User: A glycine, the one residue with no side chain, sits among the leucines and arginines of a helical site on my target, a DUF4351 domain-containing protein from Nostocaceae. I am starting from an 88-residue minibinder.

Target: MEFVTSWQEEGAEAERRKVISGLLKLRFGNLDAELEAIIPQLMQLSREEYLGLLLQADREELLSRFQR

Starting binder: SLEEAARELRELLENSPAVPRYLKELARELAADAERIRREGGSEEAIRELRSLIENLGRIVKRFLEENKVPPEERRKIIERIERILAQ

The predicted pose of the binder on its target:
């Protein structure tokens, strides 16, 4: 029986957003507008990029990689 | 060993109600990566990077516990355990 629905996918996406937001706050203090603007792109990272960027990359590296 | 440190950190965080779910999820990811490297092998650089990520997660958890209203004795016990895991 298949019970996976769009609300479960939305729940997983909301959870990932919380992970990213929480980490950015812990690492850099508060979330300013520049960091908030890159969150959607951070949510789409591959598994290998995700952990390295979220746990180790500094603010300048994140912004330079994902800001236009 | 790397996979033992990652597994022990994941188990500690999973068993700690004070730790938020998003940090537990990161620990699960790192433990899965460490187990995959144990099973399949990895370059020296991949192993070094994964160790650094595990250590950074430990520091992030410590910072969370210090900045939030976790009971002081519980905070101290979790932090001491993290330090032992990372020191091996």
């Amino acid at each position: 029986m298949e019970f996976v629905t769009s609300w479960q996918e939305e729940g997983a996406e909301a959870e990932r957003r919380k992970v990213i937001s929480g980490l950015l706050k812990l690492r850099f203090g508060n979330l300013d507008a520049e960091l908030e603007a890159i969150i959607p792109q951070l949510m789409q990272l591959s598994r290998e990029e995700y952990l390295g960027l979220l746990l180790q990359a500094d603010r300048e590296e994140l912004l330079s990689r994902f800001q236009r | 060993s790397l996979e033992e440190a990652a597994r022990e950190l994941r188990e500690l965080l999973e068993n700690s109600p004070a730790v938020p779910r998003y940090l537990k999820e990161l620990a699960r990811e790192l433990a899965a990566d460490a187990e995959r490297i144990r099973r399949e092998g990895g370059s020296e650089e991949a192993i070094r990077e994964l160790r650094s990520l595990i250590e950074n997660l430990g520091r992030i958890v410590k910072r969370f516990l210090e900045e939030n209203k976790v009971p002081p004795e519980e905070r101290r016990k979790i932090i001491e355990r993290i330090e032992r895991i990372l020191a091996q």

Advisor: The structures and binding effects here are model predictions, so experiments might show something different. Each design is compared with the parent sequence, meaning the best one so far. The starting binder has no reliably predicted position on the target.

User: Does L23→R/E25→L/L26→S reduce the binder's affinity for the target?

Advisor: Yes, predicted affinity decreases. The binder's helix 2 trades two leucines for polar residues, and a glutamate for leucine. Neither version is placed with confidence, so contacts cannot explain the decline.

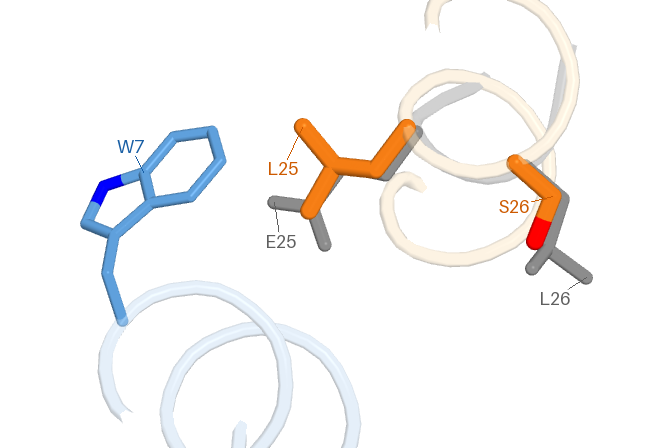
Binder mutations L26→S and E25→L near target W7, with the old binder laid onto the new pose, old side chains in gray, new ones in orange and target residues in blue. Each close-up shows one of several predicted models, with close polar atoms joined by dashes; some don't hold up in repeat predictions, and the text doesn't count them.

User: Might the I60→F variant be expected to bind more poorly?

Advisor: Yes, poorer binding is expected in this background. An aromatic ring replaces a branched side chain in helix 3, but there is still no dependable complex to interpret. The starting binder remains the parent sequence.

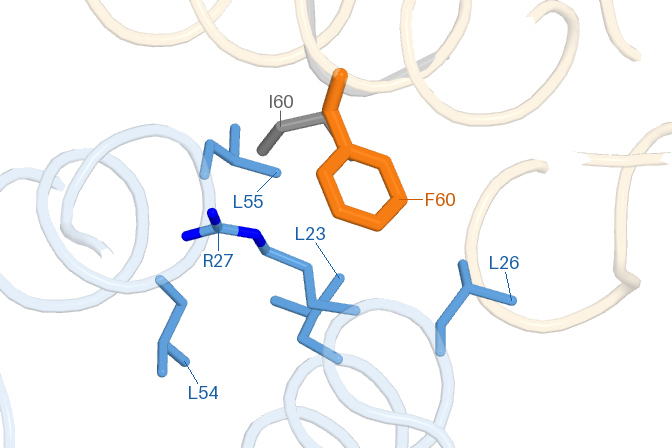
Binder I60→F near target L23, L26, R27 and L55, with the old binder laid onto the new pose.

User: Is Y22→F/R63→K a gain-of-affinity change?

Advisor: No, predicted affinity is about the same. Removing a hydroxyl in helix 2 and swapping positive side chains in helix 3 leaves the binder's placement uncertain. Neither mutation is kept.

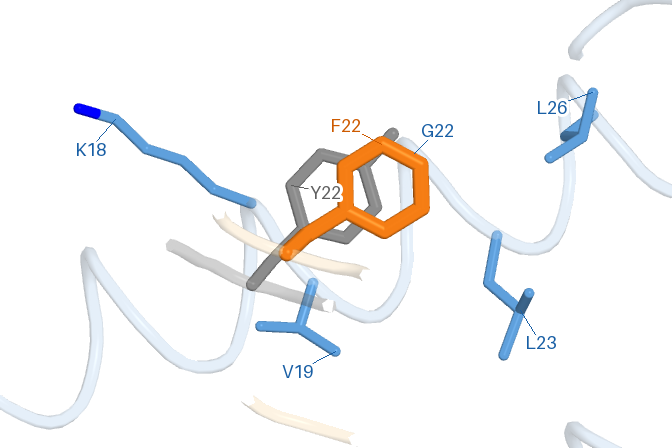
Binder Y22→F beside target V19, G22, L23 and L26.

User: Rate Y22→F/E25→V/A32→E: helps, hurts, or neutral?

Advisor: It helps predicted binding greatly, and this design becomes the parent sequence. The binder now has a defined position, with all three helix 2 residues touching the target. F22 lies against target V19, G22, L23 and L26, where the glycine plausibly leaves room for a ring. V25 contacts target E15 and V19, and E32 forms a salt bridge with target R47. The former E25 may have repelled target E15, though this design isolates no single mutation.

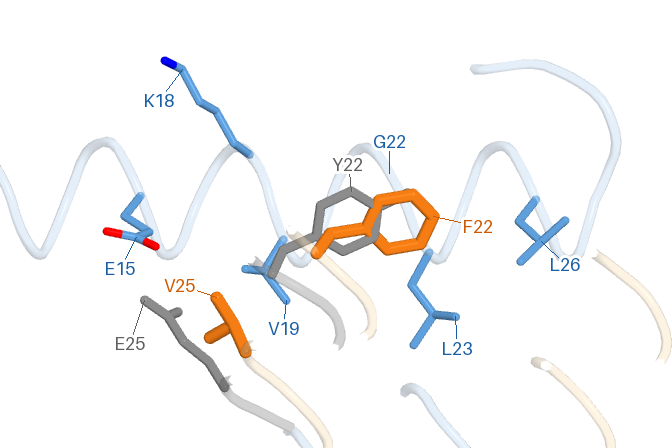
Binder Y22→F and E25→V with target E15, V19, G22, L23 and L26.

User: Is complex formation favoured or disfavoured by R21→K/L57→V?

Advisor: Strongly disfavoured in the prediction. In the parent sequence, R21 in helix 2 makes a salt bridge with target E15, and L57 in helix 3 rests on target L55. With both shortened, the binder no longer docks convincingly. Reach may matter even when charge and hydrophobicity are preserved, but either mutation could be responsible.

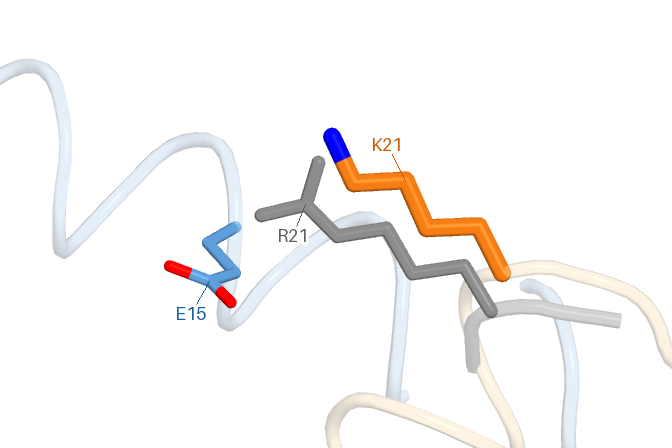
Binder R21→K beside target E15.

User: For binding, is E49→F/E67→Q an upgrade or a downgrade?

Advisor: A predicted upgrade, and both helix 3 mutations are carried forward. E49 has no lasting target contact, whereas F49 settles against target G52, another glycine that a ring can cover. Binder position 67 only grazes target L26 before and after. The contacts point toward F49, but the two effects are not separated.

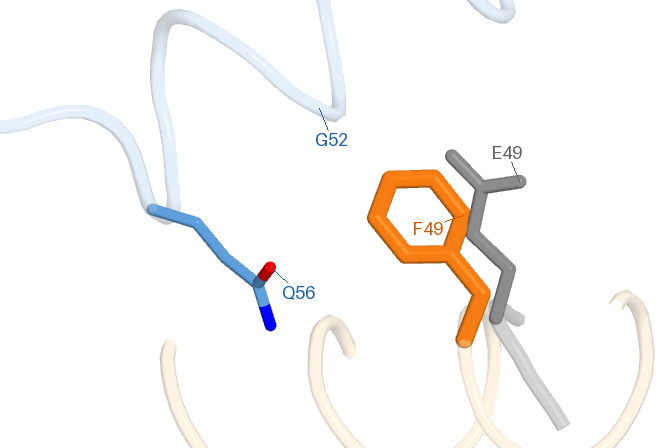
Binder E49→F with target G52 and Q56.

User: Does I60→F reduce affinity in this parent sequence?

Advisor: No, modelled affinity increases, and F60 is kept. In helix 3, I60 contacts target L23, L26, R27 and L55. The ring retains all but L26, which binder R63 now leans on, while F49 gains target Q56. Binder R28 also comes near the like-charged target R47. The same mutation hurts the starting binder, which suggests that the larger side chain pays off only once the surrounding interface is established.

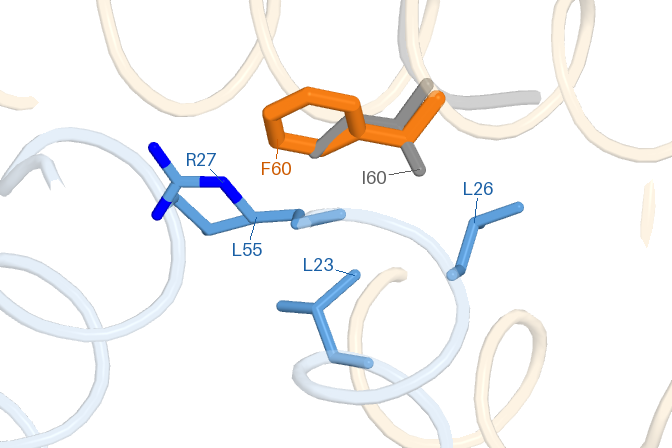
Binder I60→F among target L23, L26, R27 and L55.

User: Might R63→K alone be expected to bind more poorly?

Advisor: No; predicted binding is similar. R63, in helix 3, lies against target L26 and hydrogen-bonds to its backbone. Lysine does both and adds a bond to the backbone of target R27, with no clear benefit. Either donor appears adequate, and R63 stays.

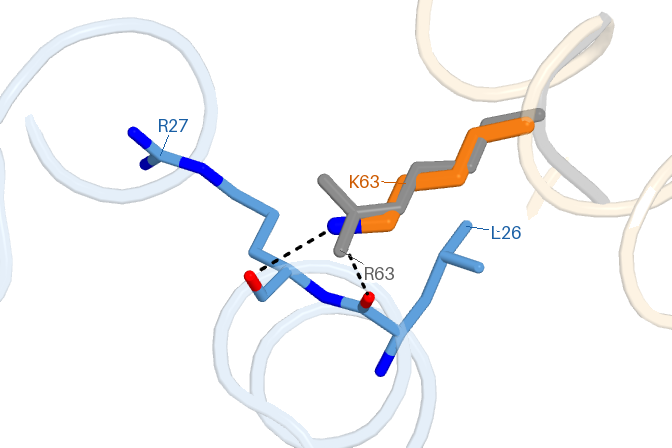
Binder R63→K beside target L26 and R27.

User: Is E29→D a gain-of-affinity substitution?

Advisor: No, it sharply reduces computed affinity. E29, in helix 2, touches target R47 and hydrogen-bonds to target Y50. Aspartate, one carbon shorter, keeps only the R47 contact. The binder also loses E32's salt bridge to target R47 and L30's contact with target L55, and new contacts elsewhere do not compensate. With charge unchanged, glutamate's reach is probably what matters.

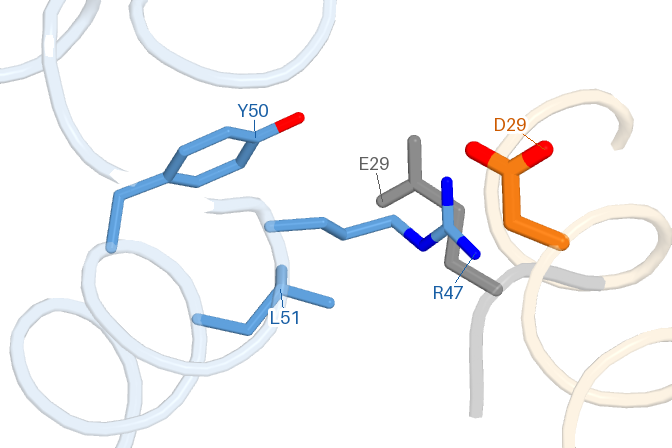
Binder E29→D with target R47, Y50 and L51.

User: Rate V25→L/F49→S/R63→Y: helps, hurts, or neutral?

Advisor: It hurts predicted binding badly, leaving no trustworthy placement. Three contact points across helices 2 and 3 change together: V25 on target E15 and V19, F49 on target G52 and Q56, and R63 on target L26. Leucine may crowd its spot, serine covers less than a ring, and tyrosine may miss the backbone hydrogen bond. Their individual costs are unknown.

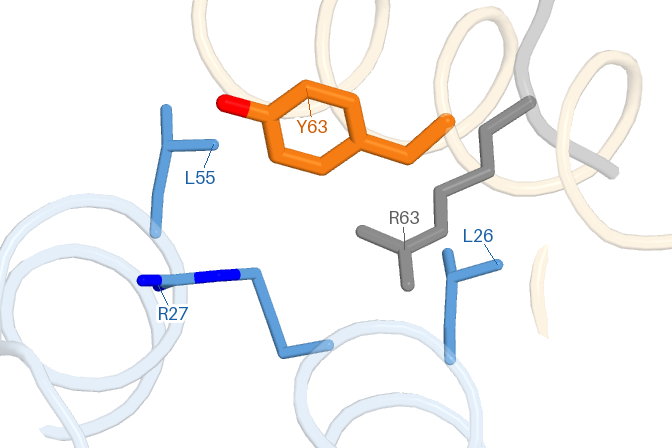
Binder R63→Y near target L26, R27 and L55.

User: Is complex formation favoured or disfavoured by N56→M/F60→D/Q67→I?

Advisor: Disfavoured, as modelled. Along helix 3, M56 touches target R27 and L55 but lacks N56's hydrogen bond to the L55 backbone. D60 touches target L26 and forms a salt bridge with target R27, giving up the ring's contacts with target L23 and L55. Position 67 still only brushes the target. The new charge pair apparently cannot repay the lost packing and hydrogen bond.

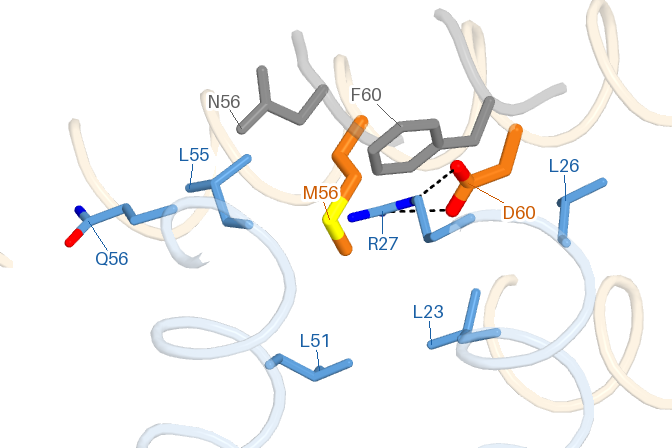
Binder F60→D and N56→M with target L23, L26, R27 and L55.

User: Is K77→R an upgrade or a downgrade for binding?

Advisor: Neither; the prediction is a sideways move. This helix 4 position makes no persistent target contact with either side chain, which fits the lack of effect. K77 stays.

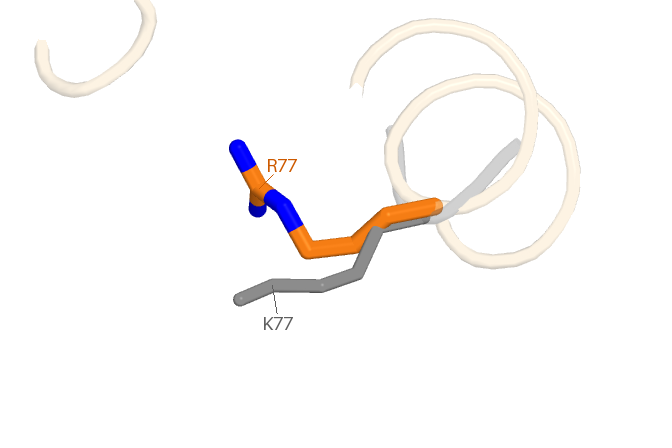
Binder K77→R, with no target residue close enough to draw.

User: Does F22→E/V25→E reduce affinity?

Advisor: Yes, predicted affinity falls steeply, and the binder's position becomes uncertain. In the parent sequence, these helix 2 residues together cover target E15, V19, G22, L23 and L26. Two carboxylates would probably be costly to bury on that mostly nonpolar surface, and E25 could also repel target E15.

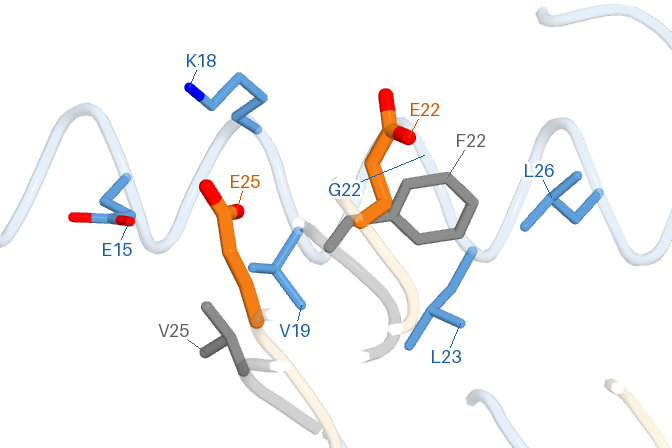
Binder F22→E and V25→E near target E15, V19, G22, L23 and L26.

User: Might D33→E be expected to bind more poorly?

Advisor: No; similar binding is expected, and D33 stays. Both acids form a salt bridge from helix 2 to target R47. Glutamate adds packing against that arginine but also approaches the negative target E48, so gain and cost may cancel.

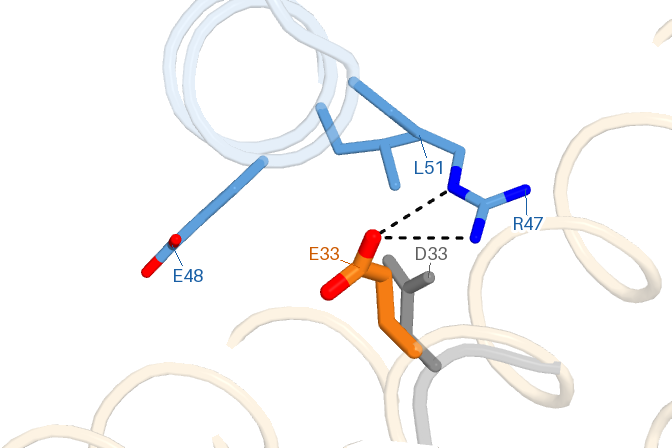
Binder D33→E with target R47, E48 and L51.

User: Is F22→E/F60→A a gain-of-affinity change?

Advisor: No, it greatly reduces predicted affinity. In helix 2, E22 still touches target V19, G22 and L23 but loses L26. In helix 3, A60 holds none of the ring's contacts with target L23, R27 and L55. Binder R28 also loses its salt bridge to target E15. The binder still docks, but probably covers the target's leucines too poorly.

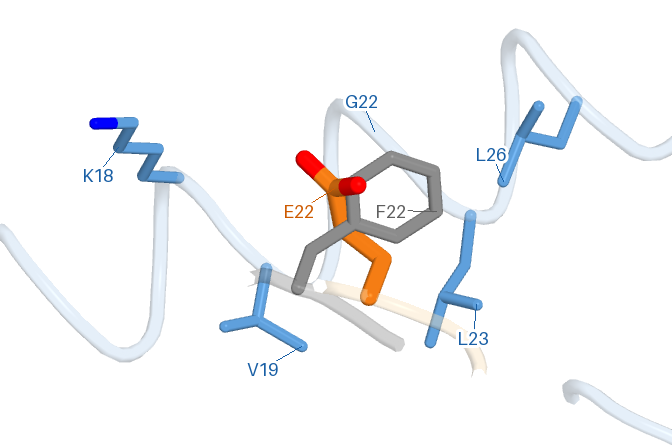
Binder F22→E beside target V19, G22, L23 and L26.

User: Rate F22→Q/L30→Y/F60→A: helps, hurts, or neutral?

Advisor: It hurts severely in the prediction, and no reliable complex emerges. Both rings that meet target L23 are removed, while L30, which reaches target L55 from helix 2, becomes a bulkier tyrosine. Lost hydrophobic packing and crowding are both plausible causes.

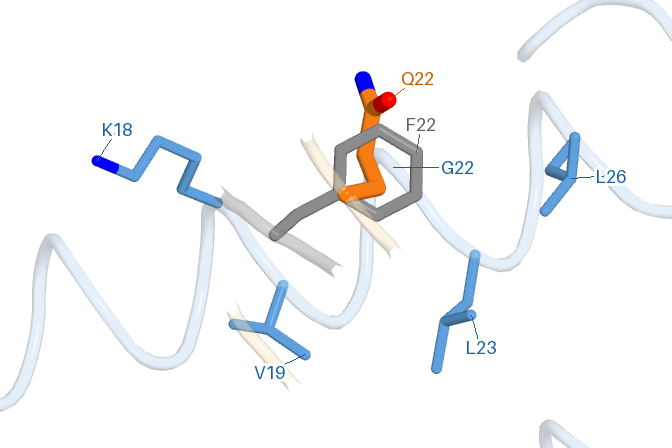
Binder F22→Q near target V19, G22, L23 and L26.

User: Is complex formation favoured or disfavoured by F22→Y?

Advisor: Neither; predicted formation is essentially unaffected, and F22 stays. Tyrosine keeps a ring on target V19, G22 and L23, although its contact with target L26 lapses, as does F49's with target Q56. Since this restores the starting residue, the large gain from Y22→F/E25→V/A32→E probably owes more to V25, E32 or both.

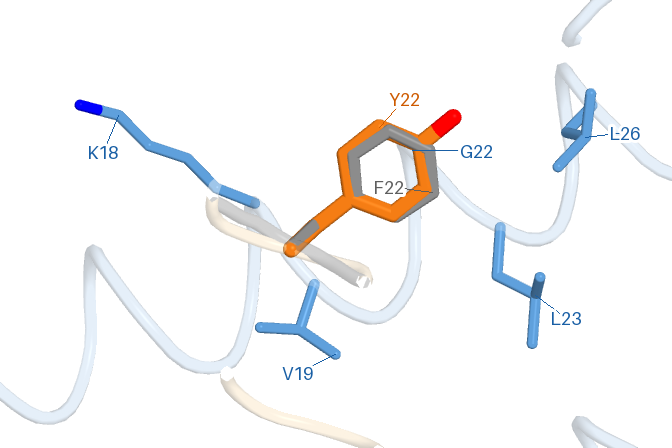
Binder F22→Y with target V19, G22, L23 and L26.

User: For binding, is F22→T an upgrade or a downgrade?

Advisor: A large predicted downgrade. Replacing the ring that covers target V19, G22, L23 and L26 is enough on its own to leave the binder without a clear placement. Threonine is small, polar and less suited to a helix. Given that tyrosine is tolerated, this position seems to need a broad aromatic face.

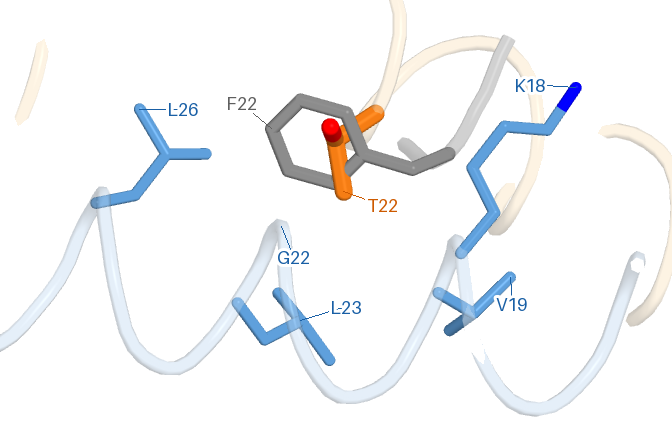
Binder F22→T near target V19, G22, L23 and L26.

User: Which design is best overall?

Advisor: The one carrying Y22→F/E25→V/A32→E/E49→F/I60→F/E67→Q. It has a confidently modelled interface and far better predicted binding than the start.

Final binder: SLEEAARELRELLENSPAVPRFLKVLARELAEDAERIRREGGSEEAIRFLRSLIENLGRFVKRFLEQNKVPPEERRKIIERIERILAQ

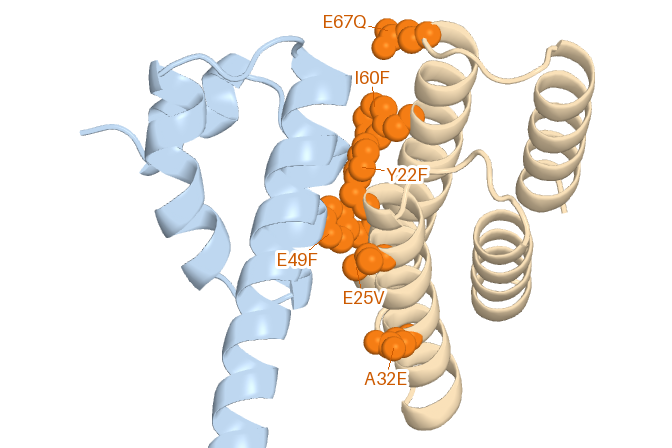
The whole final complex, with the target in pale blue, the binder in pale orange and side chains that differ from the start as orange spheres.

User: What does this target want from a binder?

Advisor: The predictions favour a hydrophobic face on helices 2 and 3, bordered by polar partners. Binder position 22 suits phenylalanine or tyrosine over target G22, with V25 alongside on target V19. Once the binder docks, phenylalanine beats isoleucine at position 60, against target L23, R27 and L55. Binder L26, L30, L53, L57 and F64 cover more of the target's leucines, and F49 lies over target G52.

At the border, binder R21 and R28 pair with target E15, while E32 and D33 pair with target R47. Position 33 accepts either acid, but position 29 favours glutamate, which reaches target Y50. Binder N56 and R63 hydrogen-bond to the target backbone, and lysine serves about as well at 63.

The predictions argue against small or charged replacements for the rings at 22 and 60, and against shortening E29. An acid at 25 and shorter side chains at 21 and 57 also look risky, though that evidence, like the evidence on losing the ring to alanine or aspartate at 60, comes from combined mutations.